# Designing an antibody Fv against ThiS

The target is the sulfur carrier protein ThiS from Methylophaga: MTSNQQVIELNGESIDATDVSSVADLIEQKNMTGGRFVVVVNDEVVPKSSWAQTSINAGDKVDIMSPISGG

The starting Fv is: VH: EVQLVESGGGLVQPGGSLRLSCAASGFTLGDHSMSWVRQAPGKGLEWVSVILTSGSTYYADSVKGRFTISRHNSKNTLYLQMNSLRAEDTAVYYCARSTVRFFVWGQGTTVTVSS VL: DIVMTQSPSFLSASVGDRVTITCRASQGIEFVLAWYQQKPGKAPKLLIYAASTLESGVPSRFSGSGSGTEFTLTISSLQPEDFATYYCQQLYNSKSQTFGQGTKLEIK

Predicted structure:
């Protein structure tokens, strides 16, 4: 059996993502569902329409980028 | 210091072949999506090809079937193999890291396709 | 492919003017758009990414806005060194990272 612990890199910092299966799960966990931001997984943009179908796996590099407010 | 340096450009006859190289330093090339972008004399930027971190490759319609993007991770080098070259492939070719922005570009290498 | 169309293709303005360049996408790209400045004989230089985020070291007179299909680049007070060609690029589709055709900005 593989380990239940899942660690990912989020914005350059390691975080416990054990209960995170998808990009959508990660966004919900971070309470960002209504925000304006770009999600990048392993240097590939994940459009909002693909968040639910995009898996998060141990060792993934995730960047969440928000535009500077006042746009 | 992050740097990209293109090489391998030159003069080639129509129908010929050329391989461009893009040497990366200051970062691990295989950890990033990498693109080739070209610019014909007096014209705008045209995206040519990308290799994603997965190794999947994609091409502009104008070069599909003729160009192949690849990388050699132990050499930290990106390549563009260009076959069946045409006059319209004459351009400066840039490599760049390709995520939500292309903030690292090489200085370019010139390819001229002429009789 | 997502087609990016810039307007105007050519713009002439005076030092001190406020300049606006528009970029339109053929389909929604959320805000995954970058703006570049290019001077003759040089590689492009990133100005703005994610539609409105200013790249480090870029003067604050540059700003970007928009989402979905329509985006603008604004130079609040044009300087002589801003004479260049400007490009937008969508990066929403990582598999086809298309550019606008460019806007050449000349100083009157």
């Amino acid at each position: 059996m593989t380990s239940n612990q899942q660690v990912i890199e989020l914005n350059g910092e390691s975080i416990d993502a054990t209960d995170v299966s998808s990009v959508a799960d990660l966004i919900e966990q971070k309470n960002m569902t209504g925000g304006r931001f770009v999600v990048v997984v392993n240097d590939e943009v994940v459009p909002k329409s693909s968040w639910a179908q995009t898996s998060i796996n141990a060792g993934d590099k995730v960047d969440i980028m928000s535009p500077i407010s006042g746009g | 210091e992050v740097q990209l340096v293109e090489s391998g450009g030159g003069l080639v006859q129509p129908g010929g072949s050329l391989r461009l190289s893009c040497a990366a330093s200051g970062f691990t090339l295989g950890d990033h999506s990498m693109s080739w972008v070209r610019q014909a004399p007096g014209k705008g930027l045209e995206w040519v090809s990308v290799i994603l971190t997965s190794g999947s490759t994609y091409y502009a319609d104008s070069v599909k079937g003729r160009f192949t993007i690849s990388r050699h991770n132990s050499k930290n080098t990106l390549y563009l193999q260009m076959n069946s070259l045409r006059a319209e492939d004459t351009a400066v070719y840039y490599c760049a890291r390709s995520t939500v922005r292309f903030f690292v570009w090489g200085q370019g290498t010139t390819v001229t396709v002429s009789s | 492919d997502i087609v990016m169309t810039q307007s105007p293709s050519f713009l002439s303005a005076s030092v001190g003017d406020r300049v606006t360049i528009t970029c339109r996408a053929s389909q929604g790209i959320e805000f995954v758009l970058a703006w570049y400045q290019q001077k003759p004989g040089k590689a492009p230089k990133l100005l703005i990414y994610a539609a409105s985020t200013l790249e480090s070291g870029v003067p604050s007179r540059f700003s970007g806005s928009g989402s979905g299909t329509e985006f603008t680049l604004t130079i609040s007070s044009l300087q002589p060194e801003d004479f260049a060609t400007y490009y937008c690029q969508q990066l929403y589709n990582s598999k086809s990272q298309t550019f606008g055709q460019g806007t050449k900005l000349e100083i009157k």

The site includes a nonpolar group (Val38, Val40, Met65, Pro67), an acidic loop (Asp43, Glu44) and the stretch from Val45 to Ser49. Binder residues are labelled VH or VL, unlabelled residues belong to the target, and numbering is sequential along each chain. All structures and binding outcomes here are computed, not measured.

## Step 1: VL Tyr49Trp and VL Ser52Phe

The binder with these substitutions is predicted to outbind the starting design. VL Tyr49, a framework residue, has no stable contact, whereas the larger tryptophan reaches Met65 and Gly70, plausibly burying more surface. VL Phe52 finds no lasting partner. Both substitutions are kept.

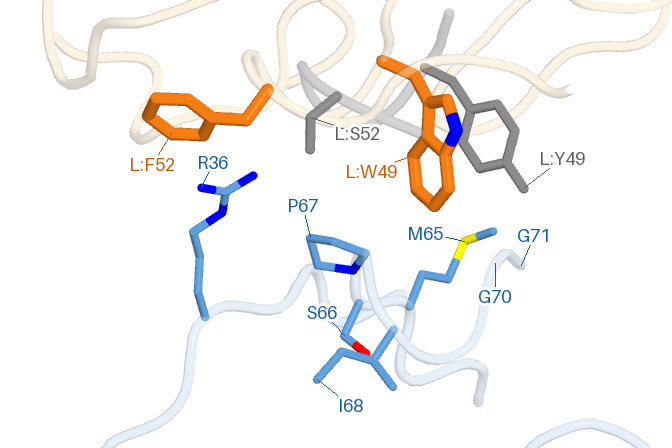
VL Tyr49Trp and VL Ser52Phe near Met65, Pro67 and Gly70, with old side chains gray, new ones orange and target residues blue. The close-ups each come from a single predicted structure, whose polar contacts are dashed; some don't hold up in repeat predictions, and the text doesn't count them.

## Step 2: VH Thr53Asp and VL Tyr92Arg

Built from the best design so far, this variant is the weaker predicted binder. VH Thr53 hydrogen-bonds to Asp43. Aspartate gains a salt bridge to Lys61 but puts negative charge beside Asp43, a likely cost. VL Arg92 keeps the tyrosine's contact with Pro47.

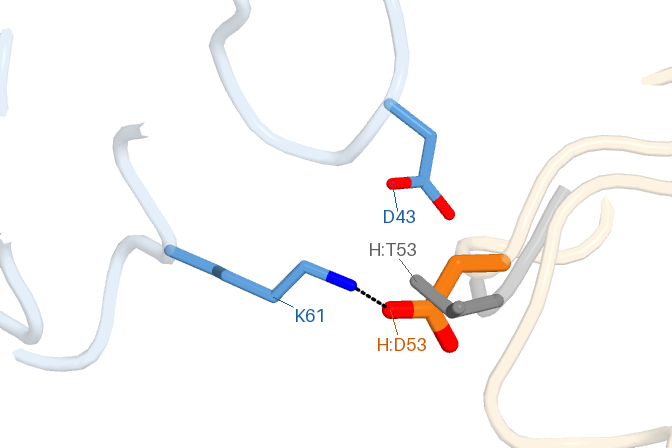
VH Thr53Asp with Asp43 and Lys61.

## Step 3: VH Tyr58Arg and VH Thr99Ile

For predicted binding, this pair is inconsequential. VH Ile99 rests against Val40 and Asp43, which threonine only grazes, but VH Arg58 loses the tyrosine's hydrogen bond to Glu44. The effects may cancel, and neither substitution is kept.

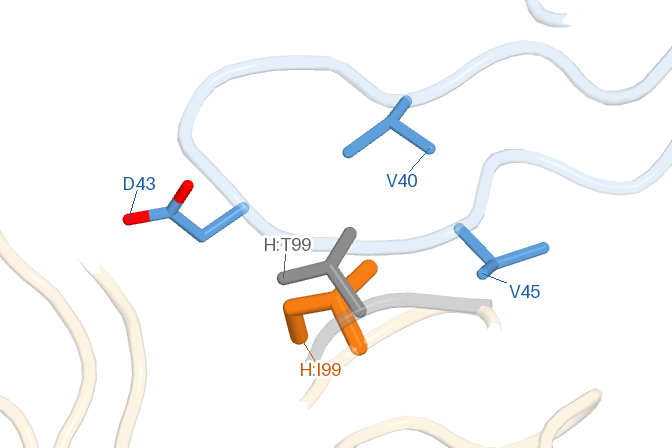
VH Thr99Ile with Val40, Asp43 and Val45.

## Step 4: VH Ser33Arg and VH Leu52Pro

If these are applied, binding is expected to go down. VH residue 33 trades contact with Asp43 for a salt bridge to Glu44. Proline keeps leucine's contact with Glu44 but leaves Asp43, and VL Ser94 loses its hydrogen bond to the Val45 backbone. The new bridge apparently cannot compensate.

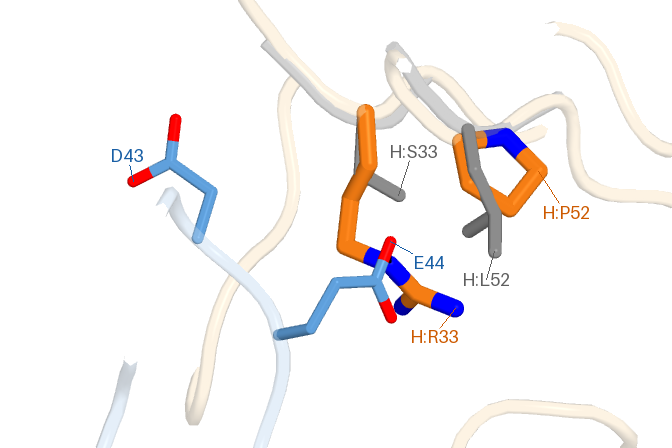
VH Leu52Pro and VH Ser33Arg with Asp43 and Glu44, the old binder overlaid on the new pose.

## Step 5: VH Leu52Phe and VL Lys95Arg

With this pair, predicted affinity will probably increase. Phenylalanine covers Asp43 and Glu44, as leucine does, while VL Arg95 forms a salt bridge with Glu44, which lysine scarcely reaches. A broader ring and a better-placed charge could each help. Both are carried forward.

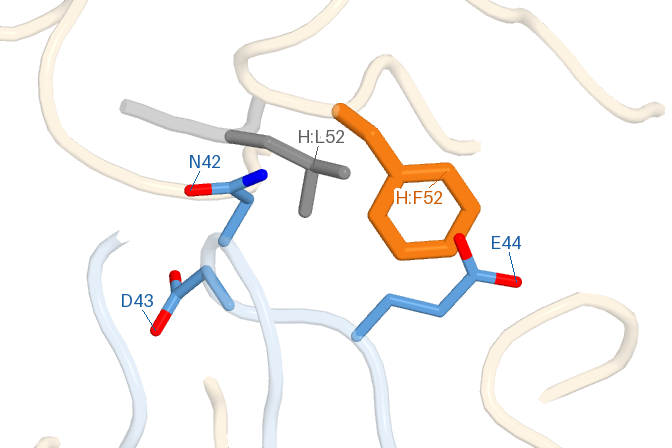
VH Leu52Phe with Asn42, Asp43 and Glu44.

## Step 6: VH Val100Tyr and VL Thr53Ile

The modeled complex suggests that these loosen binding. Tyrosine extends valine's contact with Met65 to Val38 and Val40, and VL Ile53 newly meets Pro67. However, VH Arg101 leaves Met65 and VL Val32 leaves Val38, so the added bulk may displace its neighbors.

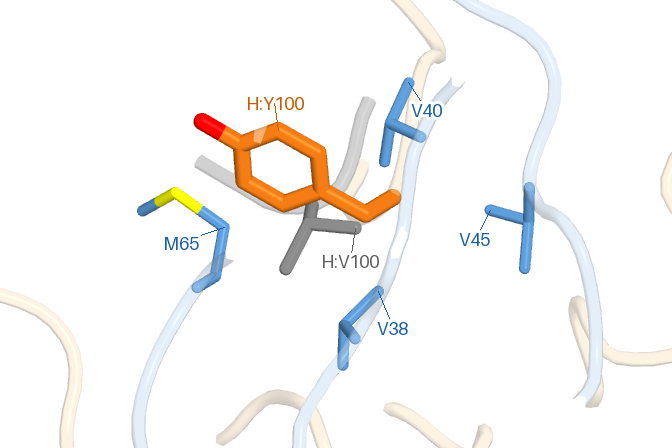
VH Val100Tyr with Val38, Val40 and Met65.

## Step 7: VH Phe52Ile, VL Phe31Ser and VL Ser94Ile

This binder is predicted to underperform the best design so far by a wide margin. It cannot be placed reliably on the target, so its contacts are unknown. The substitutions remove the ring over Asp43 and Glu44, the ring against Phe37, Val38, Ser66 and Pro67, and the serine bonded to the Val45 backbone. Their separate effects cannot be told apart.

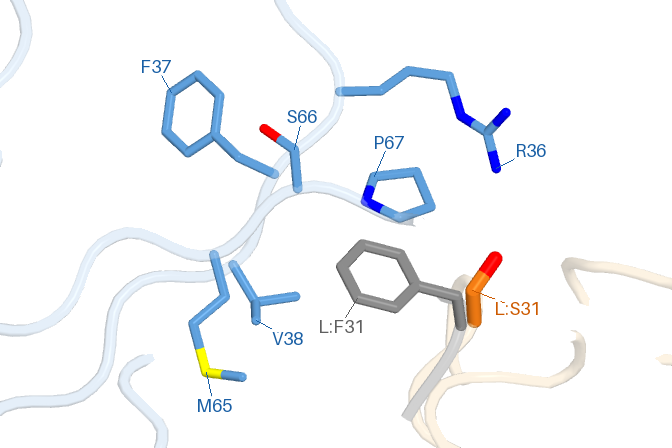
VL Phe31Ser with Phe37, Val38, Ser66 and Pro67, the variant overlaid on the earlier design's pose.

## Step 8: VH Phe52Val and VL Tyr92Ser

This variant is modeled as the weaker binder. VH Val52 only brushes the acidic loop that phenylalanine covers, and VL Ser92 gives up most of the tyrosine's contact with Val45 and Pro47. Both side chains seem too short to fill their sites.

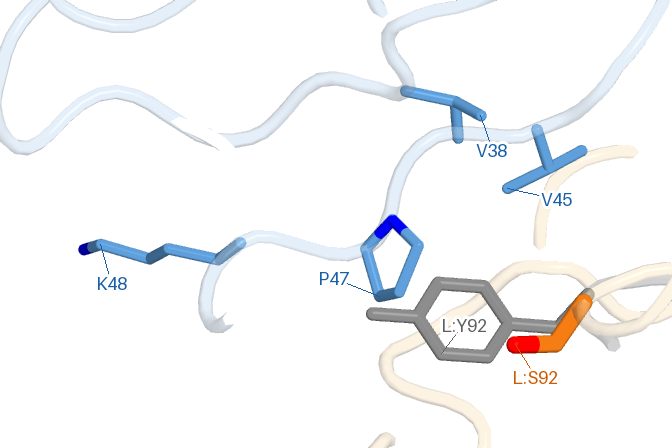
VL Tyr92Ser with Val45 and Pro47.

## Step 9: VH Phe103Asp, VL Phe31Asp and VL Thr53Phe

For predicted binding, these are strongly beneficial. The pose shifts. VL residue 31 leaves Phe37, Val38, Ser66 and Pro67, and as aspartate merely skims Lys48. VL Phe53 now lies against Arg36, Ser66 and Pro67, where threonine has no stable contact, so one ring seems to take over from another. VH Thr53 gains hydrogen bonds to Asp43, while VH residue 103 has no lasting contact in either form. All three are kept, and the credit belongs to the set.

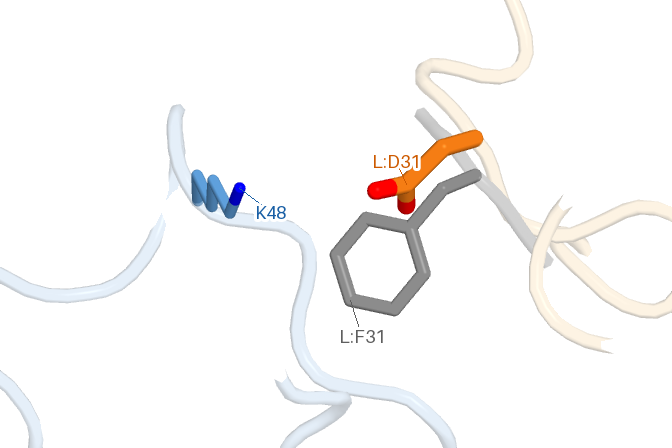
VL Phe31Asp with Lys48, the old binder overlaid on the new pose.

## Step 10: VH Phe52Trp and VL Phe52Asn

If these are applied, predicted binding falls sharply. VH Trp52 keeps Asp43 but loses Glu44, and VL Ser94 detaches from Glu44 and Val45, suggesting that the indole is too large. VL Phe52 lies against Arg36 in the current pose, and asparagine replaces that contact with a hydrogen bond.

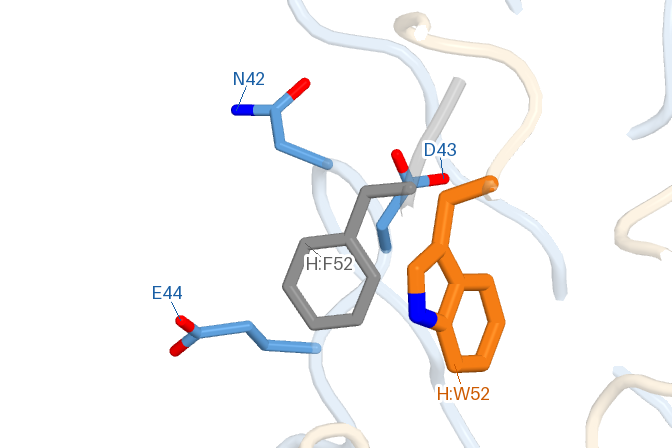
VH Phe52Trp with Asn42, Asp43 and Glu44.

## Step 11: VH Ser33Ala and VL Trp49Asp

With these, modeled affinity will probably decrease. Alanine touches Asp43 but lacks the hydroxyl with which serine bonds to it. Aspartate loses the tryptophan's hold on Met65, Ser66 and Pro67, a largely nonpolar surface unlikely to suit a small charged group.

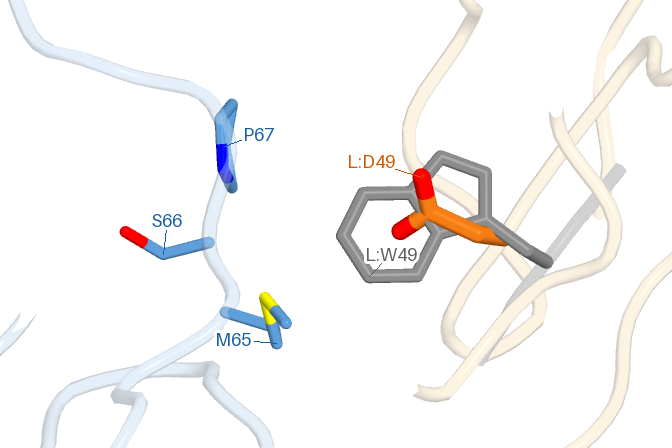
VL Trp49Asp with Met65, Ser66 and Pro67.

## Step 12: VH Arg101Leu and VL Val32Lys

The modeled complex suggests that these greatly loosen binding. Leucine loses only the arginine's faint contacts with Met65 and Gly71. Lysine keeps valine's contact with Val45 and adds Val38, but burying a charge among valines is probably costly.

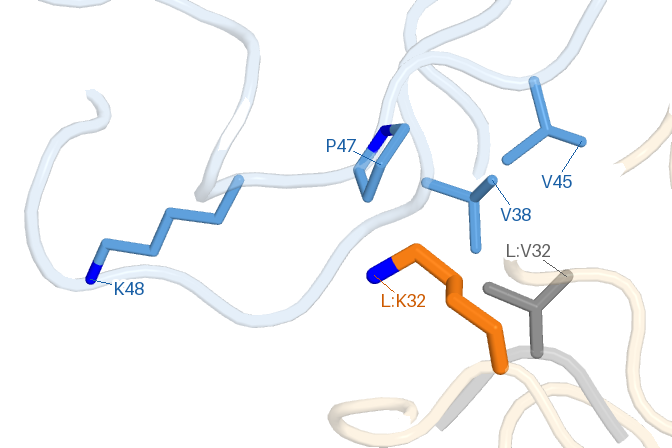
VL Val32Lys with Val38 and Val45.

## Step 13: VH Phe52Leu and VL Phe53Tyr

This binder is predicted to underperform the best design so far. VH Leu52 still touches Asp43 and Glu44. VL Tyr53 retains Arg36 and Pro67 and adds a hydrogen bond to the Arg36 backbone, but loses Ser66. These small changes do not clearly explain the result.

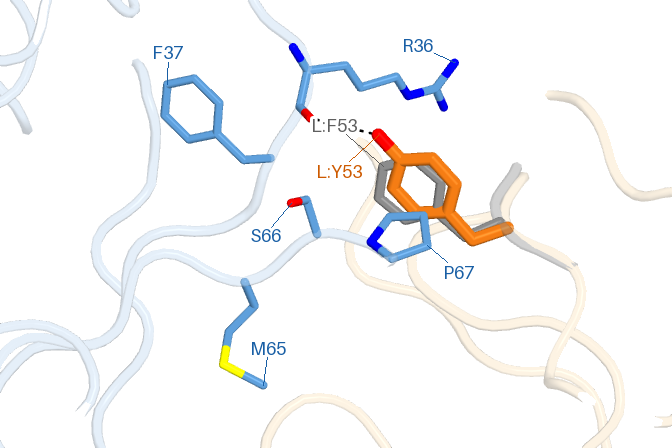
VL Phe53Tyr with Arg36, Ser66 and Pro67.

## Step 14: VH Asp31Tyr, VH Ser33Gly and VL Glu30Leu

This variant is much the weaker predicted binder. VL Glu30 hydrogen-bonds to Ser49 and the Lys48 backbone, whereas leucine can only rest against Pro47. VH Gly33 bonds to Asp43 solely through its backbone, and VH Thr53 loses a bond there. VH Tyr31 gains a backbone hydrogen bond to Lys61, but the polar losses probably dominate.

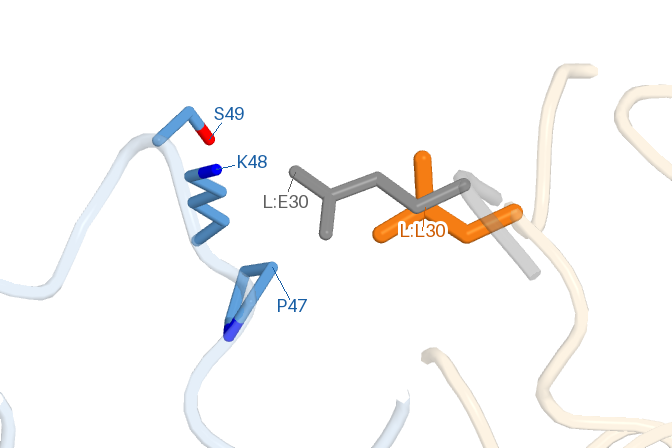
VL Glu30Leu with Pro47, Lys48 and Ser49.

## Step 15: VH Arg101Thr, VL Phe53Tyr and VL Tyr92Trp

For predicted binding, this set is harmful. VL Tyr53 again trades Ser66 for a bond to the Arg36 backbone. VH Thr101 loses the arginine's marginal contacts, and VL Trp92 stays on Pro47. The recurrence casts suspicion on VL Tyr53 without isolating it.

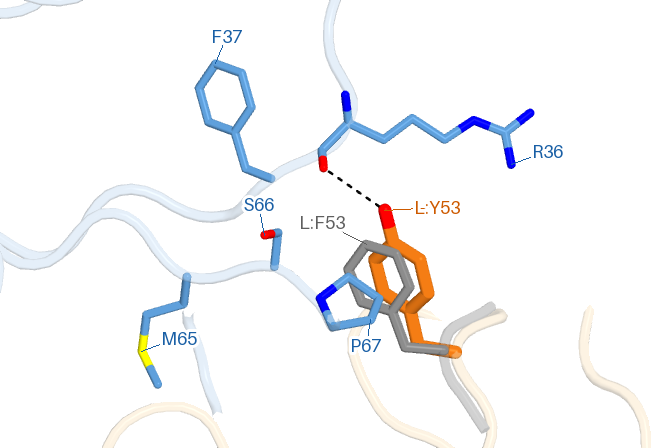
VL Phe53Tyr with Arg36, Ser66 and Pro67.

## Step 16: VH Val100Phe and VL Phe53Gln

If these are applied, binding is expected to drop steeply. Glutamine keeps Pro67 but leaves Arg36 and Ser66. VH Phe100 adds Val40 to valine's contacts with Val38 and Met65, yet VL Val32 leaves Val45 and VH Thr53 loses its bonds to Asp43, again hinting at crowding.

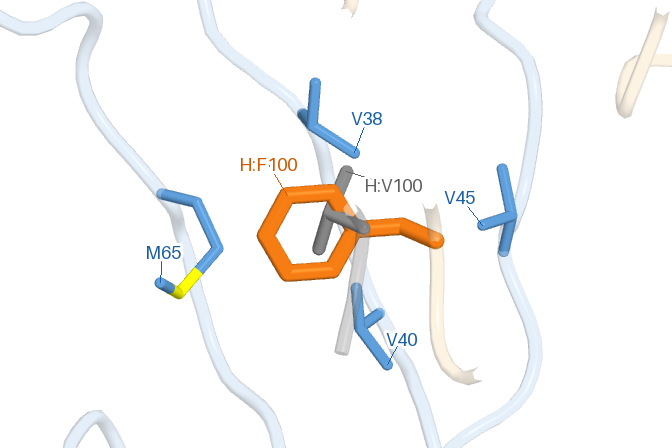
VH Val100Phe with Val38, Val40, Val45 and Met65.

## Step 17: VH Val100Tyr, VH Arg101Lys and VL Glu30Tyr

With these, predicted affinity will probably decrease. VH Tyr100 adds Val40, and VH Lys101 bonds to the backbone of Gly71, which arginine only brushes. VL Tyr30 keeps a hydrogen bond to Ser49 but loses the glutamate's bonds to the Lys48 and Ser49 backbone, which may outweigh those gains.

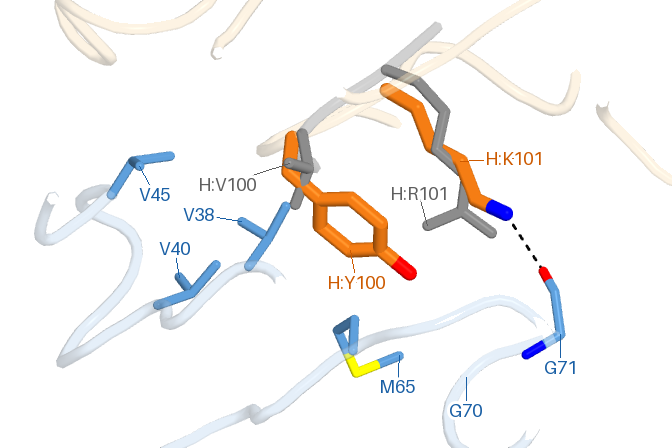
VH Val100Tyr and VH Arg101Lys with Val38, Val40, Met65 and Gly71.

## Step 18: VL Ala50Arg and VL Phe53Leu

The modeled complex suggests that these loosen binding considerably. Alanine hardly reaches Val38, whereas arginine lies against Val38 and Met65 and bonds to the Ser66 backbone. The pose shifts, VL Leu53 leaves Arg36, Ser66 and Pro67 for Ser69, and VH Thr53 loses its bonds to Asp43. The long arginine may force this rearrangement.

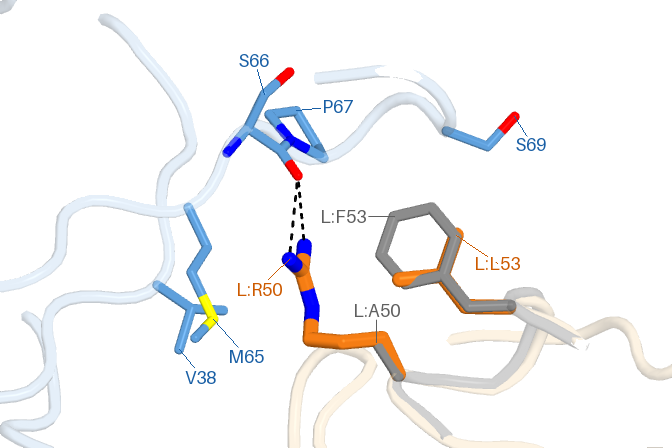
VL Ala50Arg and VL Phe53Leu with Val38, Met65, Pro67 and Ser69, the old binder overlaid on the new pose.

## The final design

The best design is that of step 9, which also carries the substitutions of steps 1 and 5. Its interface is modeled confidently, and it is predicted to bind far more strongly than the starting Fv.

Its sequence is: VH: EVQLVESGGGLVQPGGSLRLSCAASGFTLGDHSMSWVRQAPGKGLEWVSVIFTSGSTYYADSVKGRFTISRHNSKNTLYLQMNSLRAEDTAVYYCARSTVRFDVWGQGTTVTVSS VL: DIVMTQSPSFLSASVGDRVTITCRASQGIEDVLAWYQQKPGKAPKLLIWAAFFLESGVPSRFSGSGSGTEFTLTISSLQPEDFATYYCQQLYNSRSQTFGQGTKLEIK

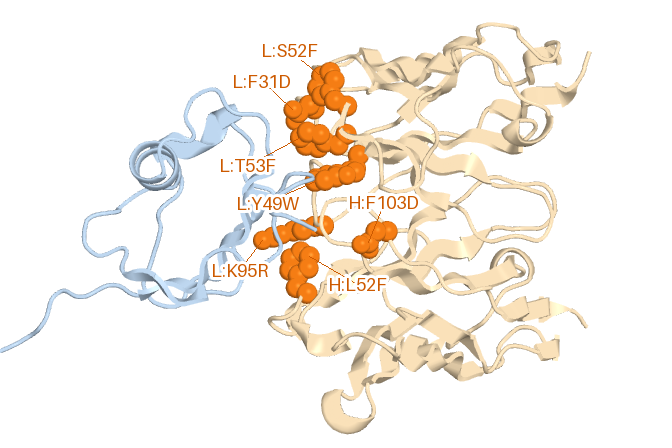
The final complex, with the target pale blue, the binder pale orange and side chains that differ from the start as orange spheres.

## What ThiS wants from a binder

Because substitutions are tested in groups, each preference is an inference. Over Arg36 and the stretch from Met65 to Pro67, the predictions favor aromatic cover from VL Trp49, VL Phe52 and VL Phe53. Around Val38 and Val45, they favor compact nonpolar residues: VH Val100, VL Val32 and VL Ala50.

At the acidic loop, they favor hydroxyl donors to Asp43 from VH Ser33 and VH Thr53, a phenyl ring at VH Phe52, and a salt bridge from VL Arg95 to Glu44. Alongside, VL Ser94 bonds to the Val45 backbone, VL Tyr92 covers Pro47, and VL Glu30 accepts hydrogen bonds from Lys48 and Ser49.

The predictions disfavor negative charge beside Asp43, charged residues against the nonpolar group, rings at VH position 100, and replacing either VH Phe52 or VL Phe53. An added contact seems to help little when it disturbs those already in place.